Side-chain changes in a minibinder against holo-[acyl-carrier-protein] synthase

The target, holo-[acyl-carrier-protein] synthase from Eubacteriales: MIRGIGIDLLETERIRAALERPGFREKYYTAAELALSPRQLANNFAVKEAVAKAFGFGFRYFGPVEIEVLRDAAGKPYVRLHGRAGKMALRLRIKKVHVSLSDTERHIMAAAVMER

The starting binder, 90 residues long: DYKKELYNLAKAMINAAKKLLKLYEKFKDEYEENGEEPNIMDEELRKIIIKIVETAIDYLEELEDEGYDDGDEVEDLIDEGKEILEKLKN

The predicted pose of the binder on its target:
Amino acid sequence: MIRGIGIDLLETERIRAALERPGFREKYYTAAELALSPRQLANNFAVKEAVAKAFGFGFRYFGPVEIEVLRDAAGKPYVRLHGRAGKMALRLRIKKVHVSLSDTERHIMAAAVMER
Amino acid sequence: DYKKELYNLAKAMINAAKKLLKLYEKFKDEYEENGEEPNIMDEELRKIIIKIVETAIDYLEELEDEGYDDGDEVEDLIDEGKEILEKLKN
Repeated sequence: MIRGIGIDLLETERIRAALERPGFREKYYTAAELALSPRQLANNFAVKEAVAKAFGFGFRYFGPVEIEVLRDAAGKPYVRLHGRAGKMALRLRIKKVHVSLSDTERHIMAAAVMER
Repeated sequence: DYKKELYNLAKAMINAAKKLLKLYEKFKDEYEENGEEPNIMDEELRKIIIKIVETAIDYLEELEDEGYDDGDEVEDLIDEGKEILEKLKN
């Protein structure tokens, strides 16, 4: 059963510029994520936004760092929820968060589907 | 070149829609196996896929109207988009 859906479409340059602002990286990314390229960080940003939209209340109750975006051996993105985001997923009985990512040099589309 | 960037965006949108369609079909098959009806969120996923594909087709048709020459790739992407829409008709 689908519990929530979120989509984010953004320009990569917007995130690349934001990465240079003080505090932005610490607010949005785990230490493991910060080892990624600027393009991968922008992709992760879009996934975090899509997941927050799928919850239905944005970042009201948790921060974007709590939505960690990782890649499996095949390079497919998946999310790991930490802290309050993890507790909220348990409260909502979310079994799995499906994410989809597609990008060009200039644009990123991310989607998130929460399965109960 | 804005035409190439618009083409790349539309292609990315079709590719994203294909991934979402696989997920939608998975849920639909699970509900049918269990004798259940799709929930309202399954219809929201269907509508989002349709919106993404229709928007991508609009971009691709604009490129055709402006004479963007990429062999048959624009036509192929439009056909792929239409196939996705046909699958979601049911």

The site lay mostly on the target's β-strands. It offered hydrophobic side chains (M1, I2, I5, I7, L9, M109, A111, V113), polar ones (H98, S100, S102, D103, H107, E115) and a loop from T104 to R106. Nothing was measured at the bench; all structures and effects on binding were computed. Each trial was built on and compared with the best design so far, called the reference. At first this was the starting binder, which could not be placed on the target with confidence.

Trial 1. Taken alone, L23V in the binder's first helix was predicted to bind about as tightly as the reference. Neither version had a reliable placement, so there were no contacts by which to judge the smaller side chain. L23 stayed.

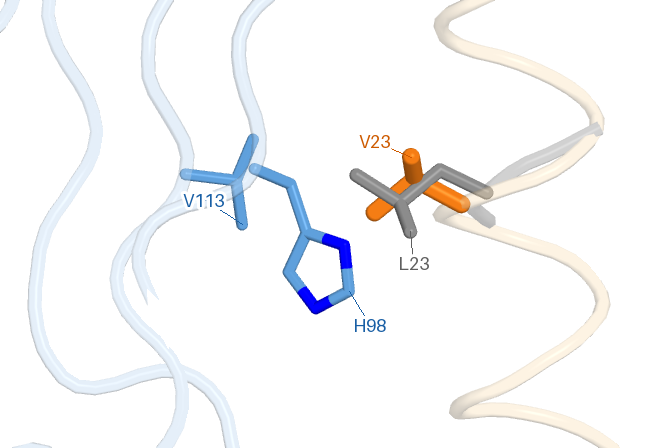
L23V near target H98 and V113, with the old side chain gray, the new one orange and target residues blue. These views use one predicted model apiece and draw its polar contacts as dashes; a bond that most other predictions lack is treated as absent in the text.

Trial 2. F27E, also in the first helix, yielded a looser binder in the prediction and was dropped. It traded an aromatic ring for a carboxylate, but with both complexes uncertain, no particular contact could explain the loss.

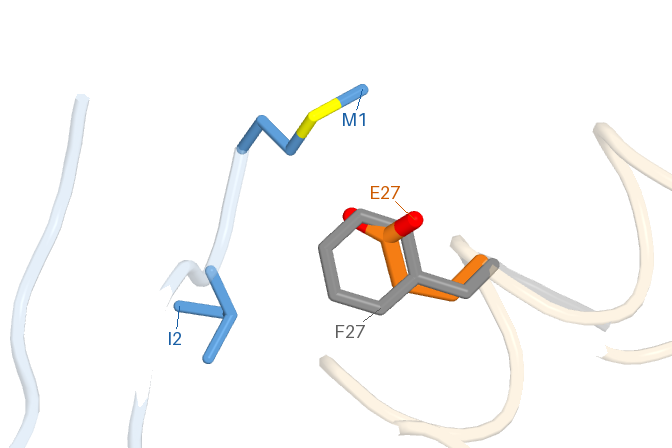
F27E near target M1 and I2, with the old binder laid onto the new pose.

Trial 3. With A16V, in the middle of the first helix, the modelled interaction was strongly favoured. The binder now took up a well-defined position, with V16 against target M109. Valine's extra methyl groups probably supplied hydrophobic packing that alanine was too short to provide. This design became the reference.

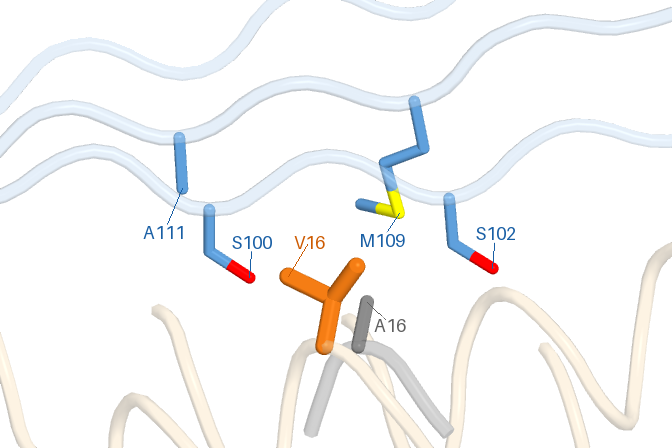
A16V with target S100, S102, M109 and A111.

Trial 4. Against the reference, the combination of A12L, L23A and I52F lost heavily on predicted affinity. Binder A12 had rested on target S102, whereas leucine also reached D103, T104, H107 and M109. A23 gave up the leucine's contacts with target H98 and V113, and F52, in the second helix, kept target M109 while adding I7. Binder E5 also lost its hydrogen bonds to target T104, H107 and the R106 backbone. Crowding near the loop and a gap at position 23 were both plausible causes, but could not be separated. None of the changes was kept.

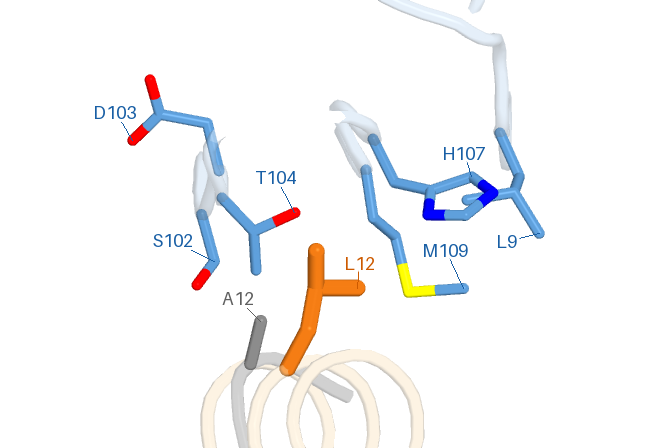
A12L with target L9, S102, D103, T104, H107 and M109.

Trial 5. On its own, K26Y was expected to bind about as tightly as the reference. The lysine, late in the first helix, had formed a salt bridge with target E115; tyrosine hydrogen-bonded to the same glutamate and lay against it. The exchange seemed roughly even, and K26 stayed.

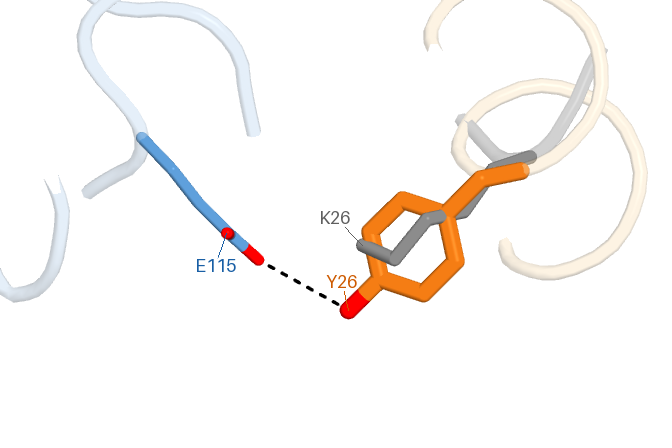
K26Y beside target E115.

Trial 6. E30G gave a binder modelled as looser than the reference. It removed a negative charge close to target E115, which might have helped, but glycine made no lasting contact. The binder also lost the K26 salt bridge to target E115 and the E5 hydrogen bond to the target R106 backbone. Glycine may have loosened the first helix, which carried both residues. E30 was retained.

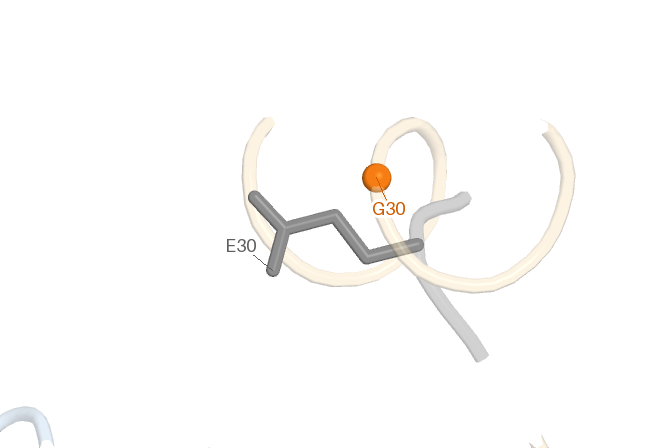
E30G, with no target residue close enough to be drawn.

Trial 7. With Y2E, K26Y and E64Q together, binding was predicted to be favoured. Binder Y2 had only grazed target R106, whereas E2 formed a salt bridge with it. Y26 again replaced the salt bridge to target E115 with a hydrogen bond and packing, while position 64, in the second helix, had no persistent contact in either form. Binder K19 also gained a hydrogen bond to the target L101 backbone. Since K26Y alone had tied, the new charge pair was a tempting explanation, though Y2E was never tested singly. All three changes entered the reference.

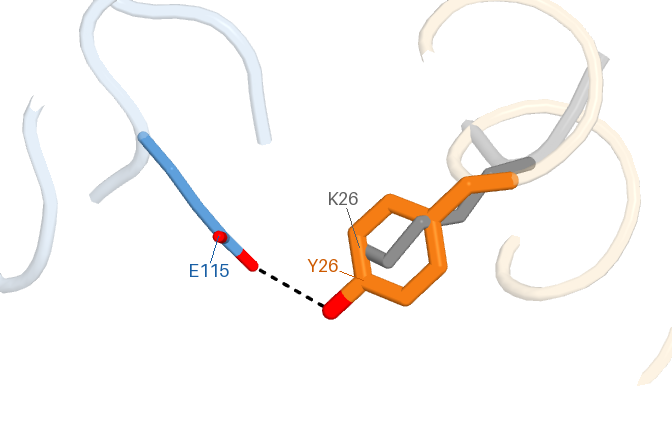
K26Y and the neighbouring target E115.

Trial 8. N39L, in the loop between the binder's first two helices, lost by a wide margin on computed affinity. The asparagine had brushed target M1 and I2; leucine settled against M1, while binder Y26 stopped packing against target E115. The new contact may have shifted this end of the binder, but such small differences hardly explained so large a loss. N39 stayed.

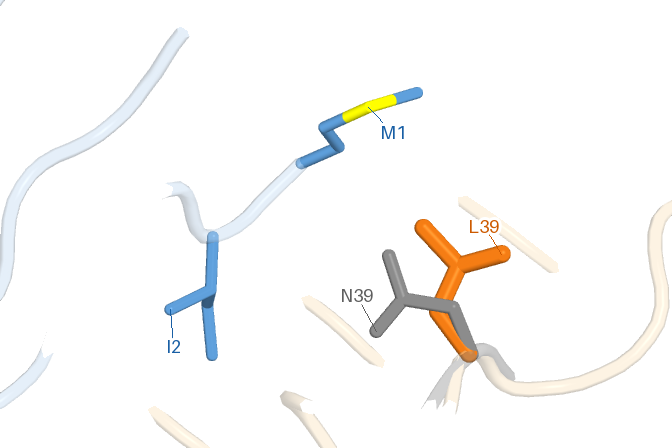
N39L with target M1 and I2.

Trial 9. Taken together, L23M, F27Y and D42K were predicted to bind far less tightly, and no reliable complex emerged. In the reference, L23 had covered target H98 and V113, F27 had met target I2, V113 and E115, and D42 had skimmed target I2. A more flexible chain at 23 or a hydroxyl at 27 could have upset that packing, but the charge reversal at 42 could not be excluded. The set was discarded.

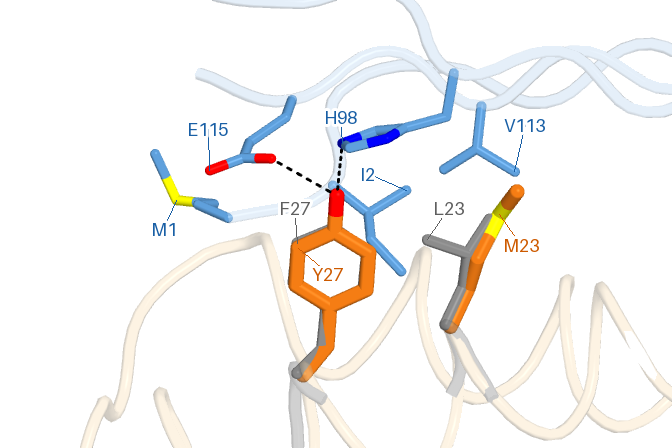
F27Y and L23M with target M1, I2, H98, V113 and E115.

Trial 10. L20F, F27V and L45R yielded a much looser binder in the prediction, with no trustworthy placement. Binder L20 had sat on target A111, F27 on target I2, V113 and E115, and L45 on target I2 and I5. Enlarging the first, shrinking the second or charging the third could each have spoiled this largely hydrophobic fit. The reference stood.

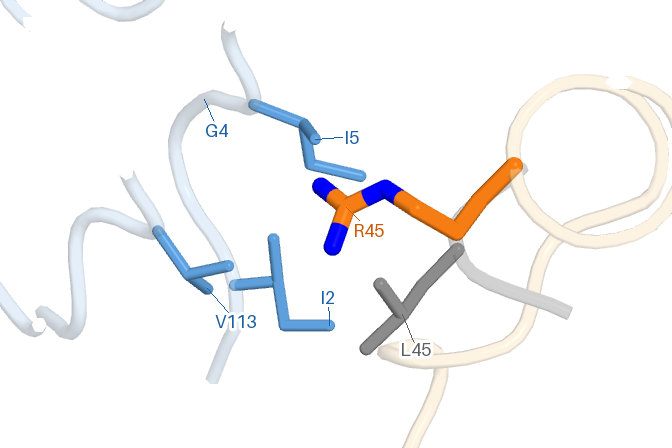
L45R near target I2, G4, I5 and V113, with the variant laid onto the earlier design's pose.

Trial 11. Under L20F, N39A and M41S, the modelled interaction was strongly disfavoured, and the binder's position became uncertain. Binder M41 had stretched across target I2, G4 and I5, a surface serine was probably too short and polar to cover, while N39 had made only glancing contact. L20F, over target A111, had now appeared in two large losses, but never alone, so its share remained unknown. Nothing was carried forward.

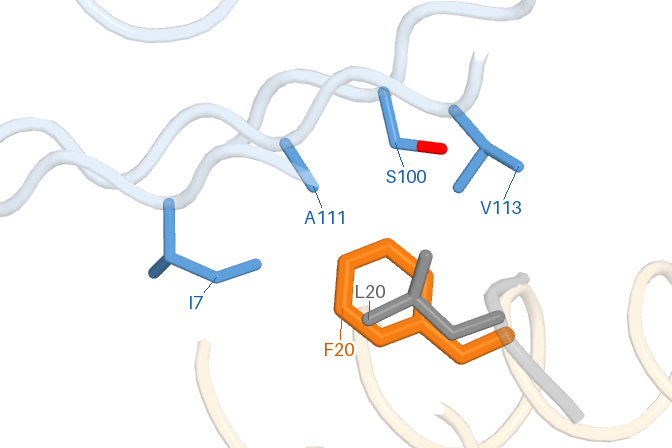
L20F near target I7, S100, A111 and V113, with the variant laid onto the earlier design's pose.

Trial 12. Against the reference, L45I lost badly on predicted affinity. Both isomers touched target I2 and I5, and binder M41 even gained contact with target R3. Over on the first helix, however, Y26 lost its hydrogen bond and packing with target E115, and F27 left target V113. Branching closer to the backbone may have altered how the two helices sat on the strands. L45 was kept.

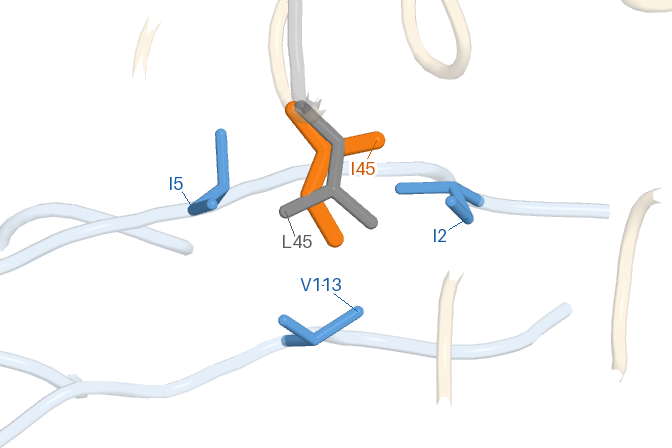
L45I with target I2, I5 and V113.

Trial 13. By itself, V16K was expected to bind far less tightly. In this reference, valine lay against target S102 and M109. Lysine kept the M109 contact and hydrogen-bonded to target S100, including its backbone, and S102. Meanwhile binder A12 came off target S102, and binder K19 lost its hold on target S100 and the L101 backbone. The new bonds apparently could not pay for fitting a long, charged chain into the middle of the interface, and V16 stayed.

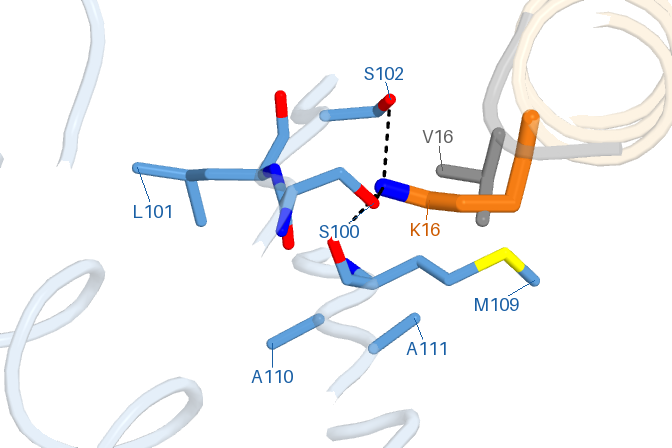
V16K with target S100, L101, S102, M109, A110 and A111.

Trial 14. L9N, I48M and I52W produced a binder computed to be much looser, without a dependable position on the target. Binder L9 had leaned on target H107, I48 on target I5 and I7, and I52 on target M109. Added polarity, flexibility and bulk, respectively, were all possible causes, and all three changes were dropped.

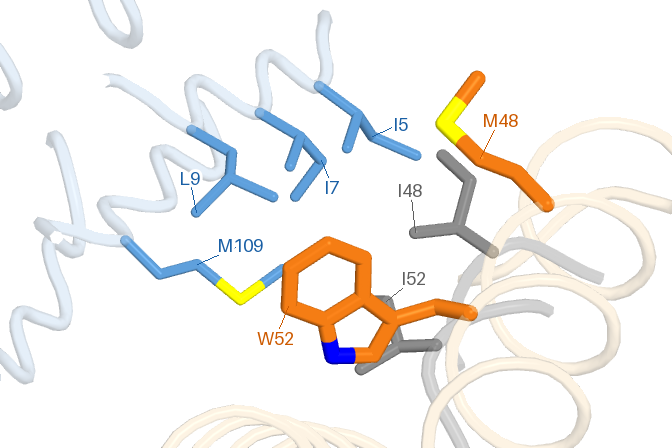
I48M and I52W near target I5, I7, L9 and M109, with the variant laid onto the earlier design's pose.

Trial 15. With Y31F, late in the first helix, predicted binding was essentially unaffected. Phenylalanine gave up the tyrosine's contact with target M1, but binder F27 picked it up, perhaps in compensation. The hydrogen bond from binder K19 to the target L101 backbone also disappeared at no evident cost. Y31 remained.

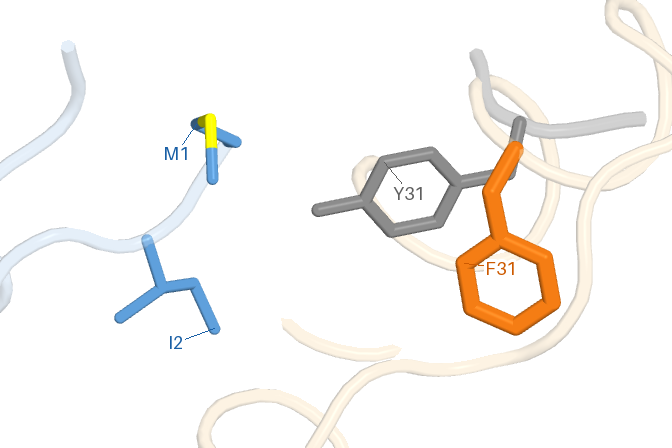
Y31F with target M1 and I2.

Trial 16. Against the reference, K19D won on predicted affinity and was kept. The lysine, midway along the first helix, had packed against target S100 and hydrogen-bonded to the L101 backbone. Aspartate retained the packing and bonded to S100 instead, while binder F27 gained contact with target M1. A short hydrogen-bond acceptor probably suited the serine hydroxyl better than a long, flexible lysine did.

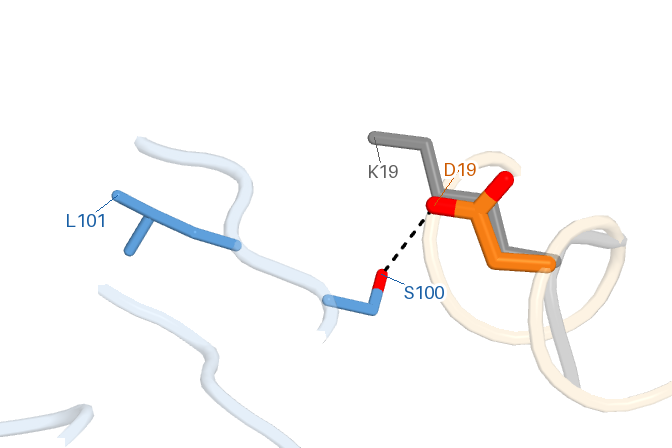
K19D with target S100 and L101.

The best design carried Y2E, A16V, K19D, K26Y and E64Q, had a confidently modelled interface, and was predicted to bind far better than the start: DEKKELYNLAKAMINVAKDLLKLYEYFKDEYEENGEEPNIMDEELRKIIIKIVETAIDYLEELQDEGYDDGDEVEDLIDEGKEILEKLKN

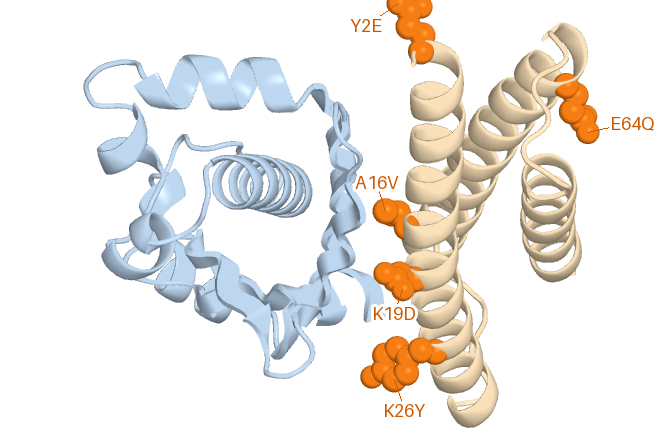
The final complex, with the target pale blue, the binder pale orange and side chains that differ from the start as orange spheres.

For this target, the predictions favoured two helices presenting closely fitted hydrophobic side chains to the strands. At the centre, binder V16, the clearest single gain, joined M13 and I52 around target M109, with A12 on target S102 and L20 on target A111. Binder L23 and F27 covered target V113 and its neighbours, while M41, L45 and I48 followed the target's N-terminal strand from I2 to I7.

Around that core, they favoured polar groups with specific partners: binder D19 for target S100, and E5 for target T104, R106 and H107, supported by packing from binder N8 and L9. Lysine or tyrosine at binder position 26 served target E115 about equally. Glutamate at position 2 was less certain, since it arrived with other changes and its salt bridge was not among the final contacts.

The predictions argued against lysine at binder position 16, glycine at 30, leucine at 39 and even isoleucine at 45, and against reshaping several hydrophobic contacts at once. Extra contacts at one position were a poor guide when established ones were lost elsewhere.